# Side-chain swaps in a nanobody against ribosomal protein bS6

This site posed a mixed chemical problem: acidic side chains lay beside hydrophobic patches and a strand with exposed backbone, so a binder had to accommodate charge, nonpolar surface and hydrogen-bond geometry together. The target was small ribosomal subunit protein bS6 from Chloroflexota, and the binder was a 112-residue nanobody. All structures and outcomes were computed, not measured, with each effect judged by comparing predicted interfaces.

Target: MREYELTFIVSPSGEEDQLQATIERVSRLVAGVEGEVTDVQPWGRRRLAYPIRHQRDGYFVTLRLRCRAQATAEIERALGLTEEVLRHLLVRWEAA

Starting nanobody: EVQLVESGGGLVQAGGSLRLSCVASGITLSKTLIAWYRQPPGNERDWVATIFRSLLSYADSVKGRFTVSRDNAKNTLYLQMNSLEPEDTATYYCWDGKHDIWGQGTLVTVSS

Predicted starting complex, target first:
Amino acid sequence: MREYELTFIVSPSGEEDQLQATIERVSRLVAGVEGEVTDVQPWGRRRLAYPIRHQRDGYFVTLRLRCRAQATAEIERALGLTEEVLRHLLVRWEAA
Amino acid sequence: EVQLVESGGGLVQAGGSLRLSCVASGITLSKTLIAWYRQPPGNERDWVATIFRSLLSYADSVKGRFTVSRDNAKNTLYLQMNSLEPEDTATYYCWDGKHDIWGQGTLVTVSS
């Protein structure tokens, strides 16, 4: 088991509860590969450097998660298919 | 209508304690992503702590000193702040991450 930081941007458009619903969906994806979300850090609504799918801003969230190194590819694949996720970045977490 | 109302702020000496409250209406806190933020004078709003279902998360700067909790019967979120330092001086806000709603804020001033 290794620790990772997963930062992703959720589209601000549409449903009022989209941020929370997206975090719940991502948590289920992580659980589906026997991983665990250990920390949730919302960054709030922030402006994008350039529009993504016609959105000029989005909700930024960083999750810390624990999973097998082999599961990271599946997590990233699933995130790429999640329509409300505009962008994601998964990096290995290391104490400074 | 969703409303969040913070209270409990005030003037306190360094090393002291305060407990902030965030009373919610129009939502059920146990089913909502809720967070505390703070805005120091002249600075940007910073994340402090999150409660999401049973998961608690804290900013490094407050870890070990602050505790977030929720009273579901009162639909109230609490922030217990111990060992307060002058750099904790800020307006503290609760934020409903489901609806993107902010409270009005409560001012905490920590004197040296």

Numbering runs sequentially along each chain, without an antibody scheme. Each mutant was built on the running best, initially the starting nanobody, and compared with it.

## K98P and H99T

In CDR3, K98 lay against target D17 and Q20, and H99 against target E16. The mutant was predicted to bind worse. Proline only grazed the lysine's partners and threonine found no lasting contact, so the shorter side chains probably covered this acidic patch less well.

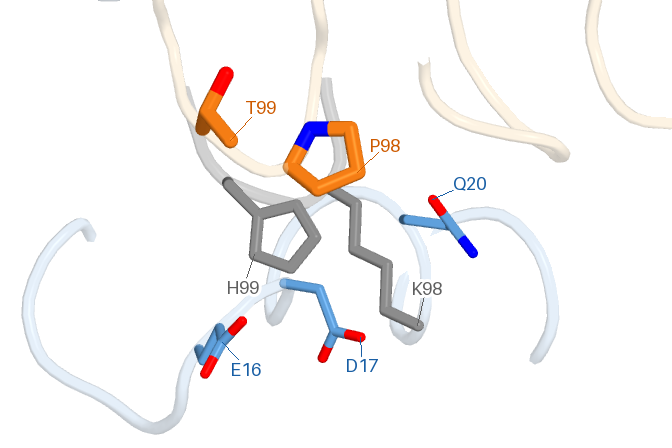
K98P and H99T near target E16, D17 and Q20, with old side chains gray, new ones orange and target residues blue. Only one of the repeated predictions is pictured each time, with dashes for its possible hydrogen bonds; the text goes by what most predictions agree on, which may be fewer bonds.

## W95L

W95 of CDR3 rested on target L19 and P42. Leucine left predicted binding about the same. It merely brushed target P42, W43 and G44, but binder L33 picked up L19 and P42 while releasing Q20, and binder A35 also reached P42. Neighbors apparently compensated for the missing ring.

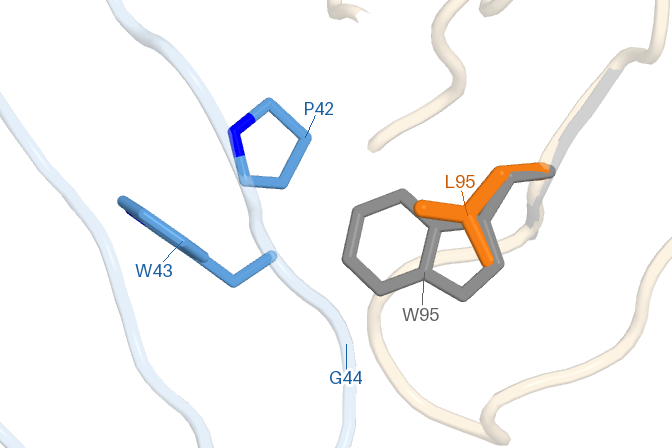
W95L near target P42, W43 and G44, with the old binder laid onto the new pose.

## T50L and D100L

T50 in CDR2 hydrogen-bonded to the backbone of target V40 and touched P42, while D100 in CDR3 hydrogen-bonded to target Y59. The double swap was predicted to bind far worse. The leucines still touched those partners but could not make the hydrogen bonds. Nonpolar contact seemed a poor substitute, though neither swap was tested alone.

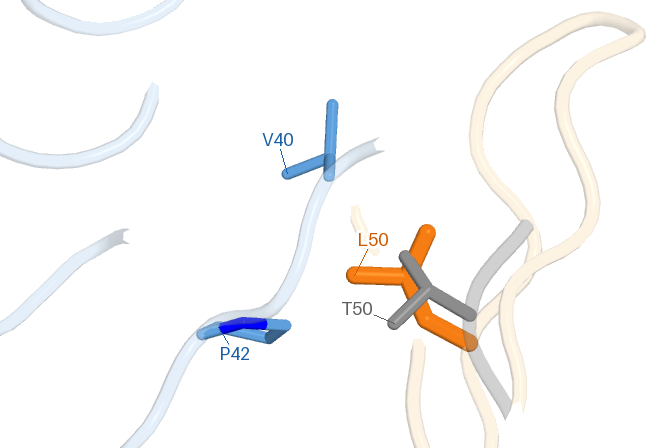
T50L beside target V40 and P42.

## G97P and D100W

G97 in CDR3 skimmed target L19 and Q20, and D100 held its bond to target Y59. Predicted binding fell sharply. Proline reached target P42, but tryptophan left Y59 and only grazed target R45, while binder W95 lost L19. The missing hydrogen bond or a distorted loop may have outweighed new salt bridges from the framework.

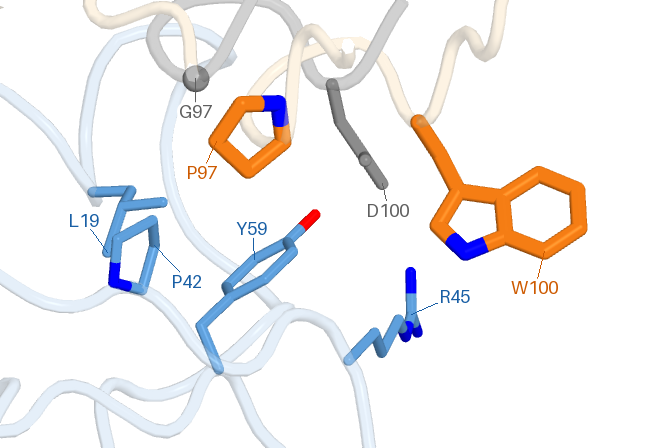
G97P and D100W with target L19, P42, R45 and Y59.

## S57H

The CDR2 serine hydrogen-bonded to target D39 and the backbone of V40. With this single swap, the nanobody was predicted to bind far worse, and no reliable arrangement of the complex emerged. A ring was probably too bulky for a position so close to the target strand.

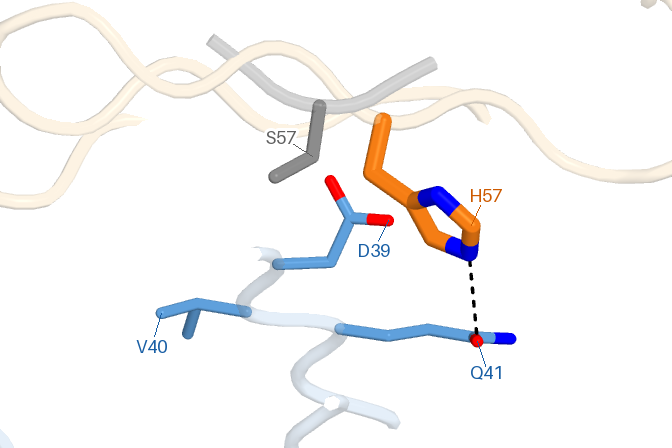
S57H with target D39, V40 and Q41.

## S57Y, W95T and K98Y

These swaps replaced the serine bonded to target D39 and V40, the tryptophan on L19 and P42, and the lysine beside D17 and Q20. This mutant was predicted to bind far worse. Its placement was too uncertain to read contacts from. Another ring at binder position 57 was a plausible cause, although the CDR3 swaps could have contributed.

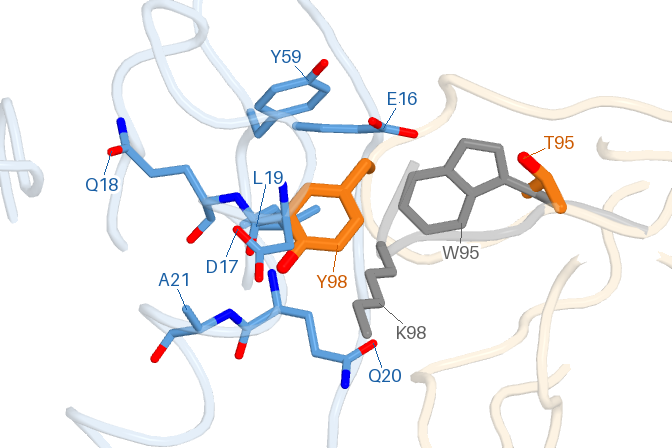
K98Y and W95T laid onto the earlier design's pose, with target E16 through A21 and Y59.

## L33T, H99N and D100S

L33 in CDR1 met target Q20 through side-chain contact and a backbone hydrogen bond, H99 touched target E16, and D100 bonded to target Y59. The prediction was for much worse binding. The model could not settle on a docking, leaving it unclear which of the smaller residues mattered.

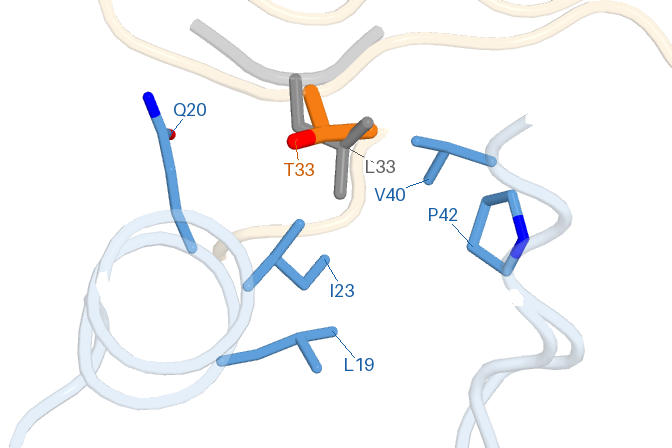
L33T with target L19, Q20, I23, V40 and P42.

## K31R, S57N and Y58F

K31 in CDR1 made a backbone hydrogen bond to target Q20. In CDR2, S57 bonded to target D39 and V40, and Y58 had no consistent partner. Together the swaps were predicted to bind worse. Arginine kept the backbone bond and phenylalanine stayed unengaged. Asparagine retained the V40 bond but only touched D39, which binder L55 no longer reached, suggesting a poorer fit along the strand.

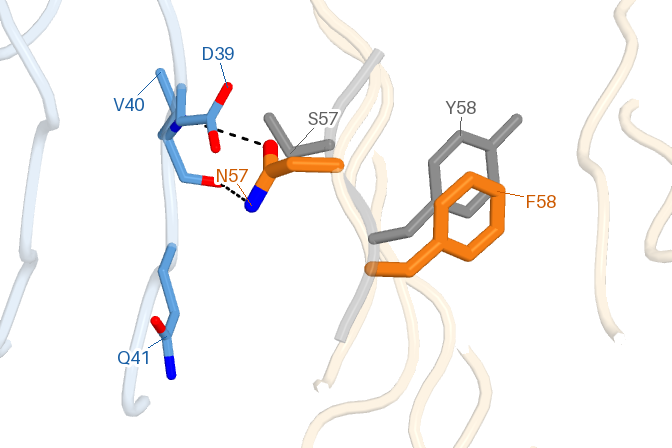
S57N and Y58F near target D39, V40 and Q41.

## T32L, G97V and K98R

T32 in CDR1 lightly touched target Q20, G97 skimmed L19 and Q20, and K98 lay against D17 and Q20. The mutant was predicted to bind better and became the running best.

Leucine remained peripheral, while valine settled against target P42. Arginine hydrogen-bonded to the backbone of target E16 and engaged target Y59 through both side chain and backbone. Binder L33 lost its Q20 hydrogen bond but gained L19 and P42. Arginine's multiple donors and the added nonpolar contact probably suited this surface, though the gain belonged to the swaps as a set.

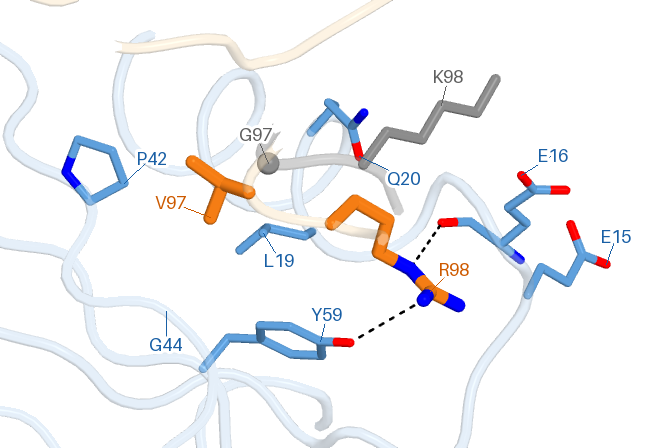
K98R and G97V with target E15, E16, L19, Q20, P42, G44 and Y59, the old binder laid onto the new pose.

## L33G and L55G

L33 now covered target L19, Q20 and P42, and L55 in CDR2 leaned on target T38. Removing both side chains made predicted binding far worse and left no dependable pose. Lost packing and looser loops were both possible explanations.

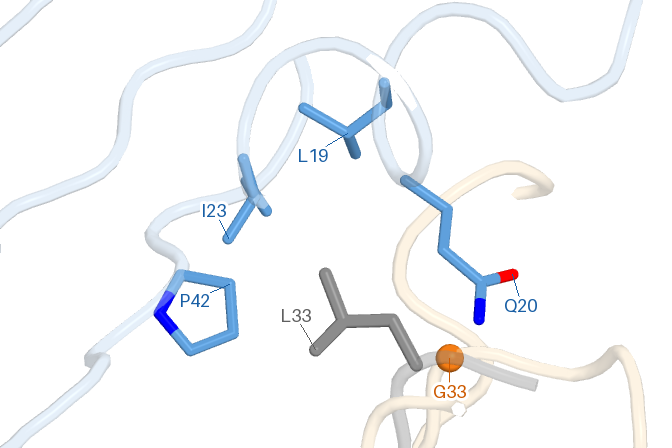
L33G with target L19, Q20, I23 and P42.

## L55P

Here only the leucine on target T38 was replaced. The mutant was predicted to bind much worse. Proline made no persistent contact, binder Y58 lost a backbone hydrogen bond to target D39, and binder D60 came near that same acid. Proline's rigid backbone may have pulled CDR2 out of alignment.

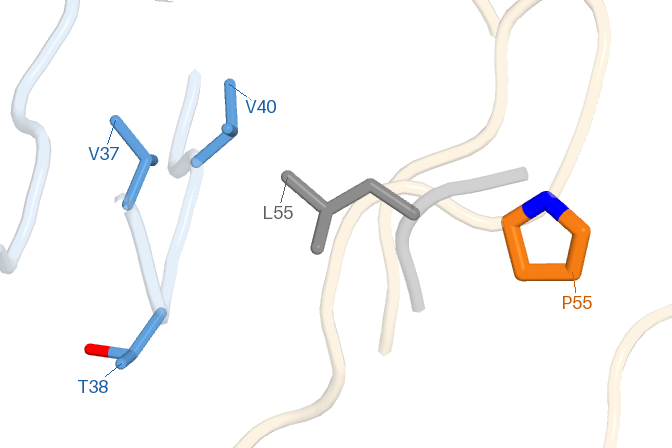
L55P near target V37, T38 and V40.

## R98F

R98 linked target E16 and Y59 through hydrogen bonds. Phenylalanine was predicted to bind worse. The ring turned to target L19 and Q20, both of which binder L33 lost. It likely displaced existing packing while sacrificing the polar links, which supported a role for the arginine itself.

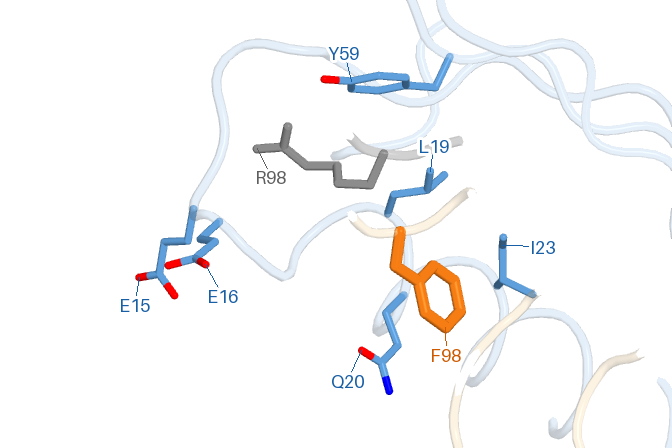
R98F with target E15, E16, L19, Q20, I23 and Y59.

## S57L and R98E

S57 sat against target D39 and V40, bonding to the latter's backbone, and R98 held target E16 and Y59. A large drop in predicted binding followed, with no trustworthy model of the complex. Leucine may have crowded the strand, and glutamate may have been repelled by the acidic patch around E16.

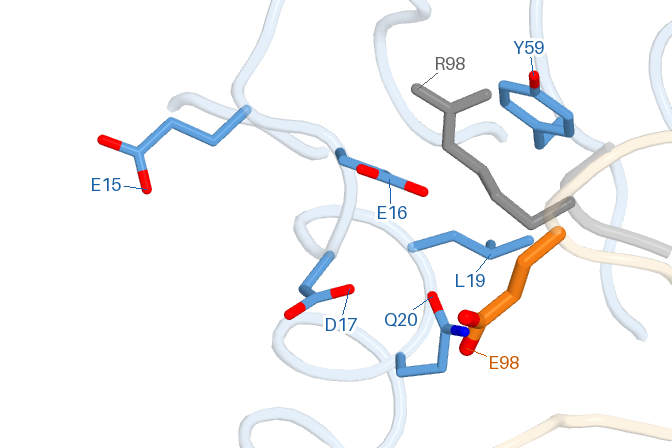
R98E laid onto the earlier design's pose, with target E15, E16, D17, L19, Q20 and Y59.

## W95H and H99N

In the running best, W95 lay against target W43 and G44, and H99 hydrogen-bonded to target E16. The pair was predicted to bind worse. Neither replacement kept a regular contact. Since leucine had been tolerated at 95 in the starting design, the cost may have come from polarity there or from losing H99.

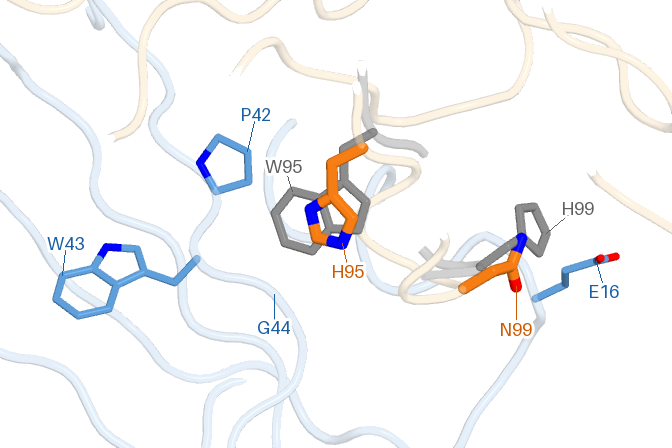
W95H and H99N with target E16, P42, W43 and G44.

## S54D and L55K

S54 in CDR2 had no stable partner, and L55 touched target T38. This mutant was predicted to bind better, so both swaps were carried forward. Aspartate stayed unengaged, whereas lysine kept the T38 contact and hydrogen-bonded to the backbone of target V37 and T38. Its amine plausibly suited the exposed carbonyls, although an indirect effect of D54 could not be excluded.

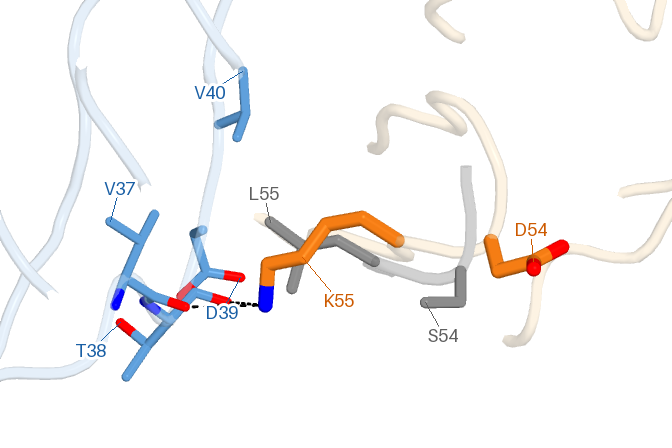
L55K and S54D near target V37, T38, D39 and V40.

## F52L

F52 in CDR2 spanned Q20, I23 and E24 on the target helix. Leucine was predicted to bind better and was kept. It retained Q20 and I23 but left E24, and binder K55 no longer packed against target T38. The contacts did not explain the gain, though a smaller side chain may have fitted the helix more easily.

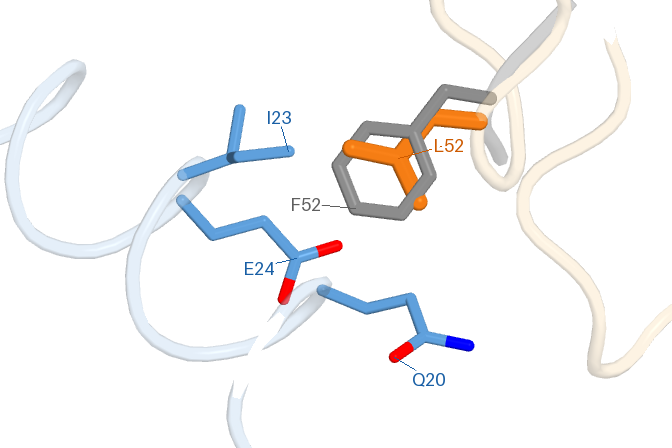
F52L beside target Q20, I23 and E24.

## The final design

The best design overall carried T32L, F52L, S54D, L55K, G97V and K98R. It was predicted to bind far better than the starting nanobody, with a confidently modelled interface.

Final nanobody: EVQLVESGGGLVQAGGSLRLSCVASGITLSKLLIAWYRQPPGNERDWVATILRDKLSYADSVKGRFTVSRDNAKNTLYLQMNSLEPEDTATYYCWDVRHDIWGQGTLVTVSS

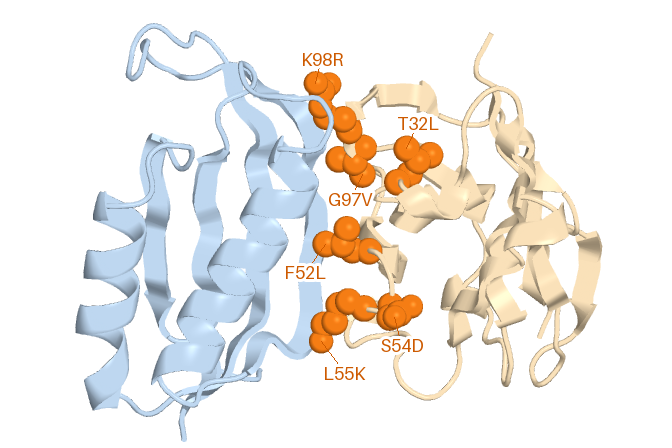
The final complex, with the target pale blue, the binder pale orange and side chains that differ from the start as orange spheres.

## What this target wants from a binder

Along the target strand from V37 to P42, the predictions favored hydrogen bonds to the backbone, supplied by binder Y37, T50, K55 and S57. Position 57 appeared to need a small polar residue, as every mutant with something larger there fared worse.

Over target L19, Q20, I23 and P42, they favored medium-sized aliphatic residues: binder L33, L52 and V97. Leucine outperformed phenylalanine at 52, while 95 tolerated either leucine or tryptophan when tested in the starting design.

At the acidic margins, the favored design placed cations and donors: binder R98 and H99 at target E16, R53 at E24 and K63 at D39. R98 also held target Y59, and binder D60 paired with target R64.

The clearest swaps to avoid, each tested alone, were histidine at binder position 57, proline at 55 and phenylalanine at 98. The predictions also disfavored an acid at 98 and replacing L33, T50, H99 or D100, though that evidence came only from combined swaps.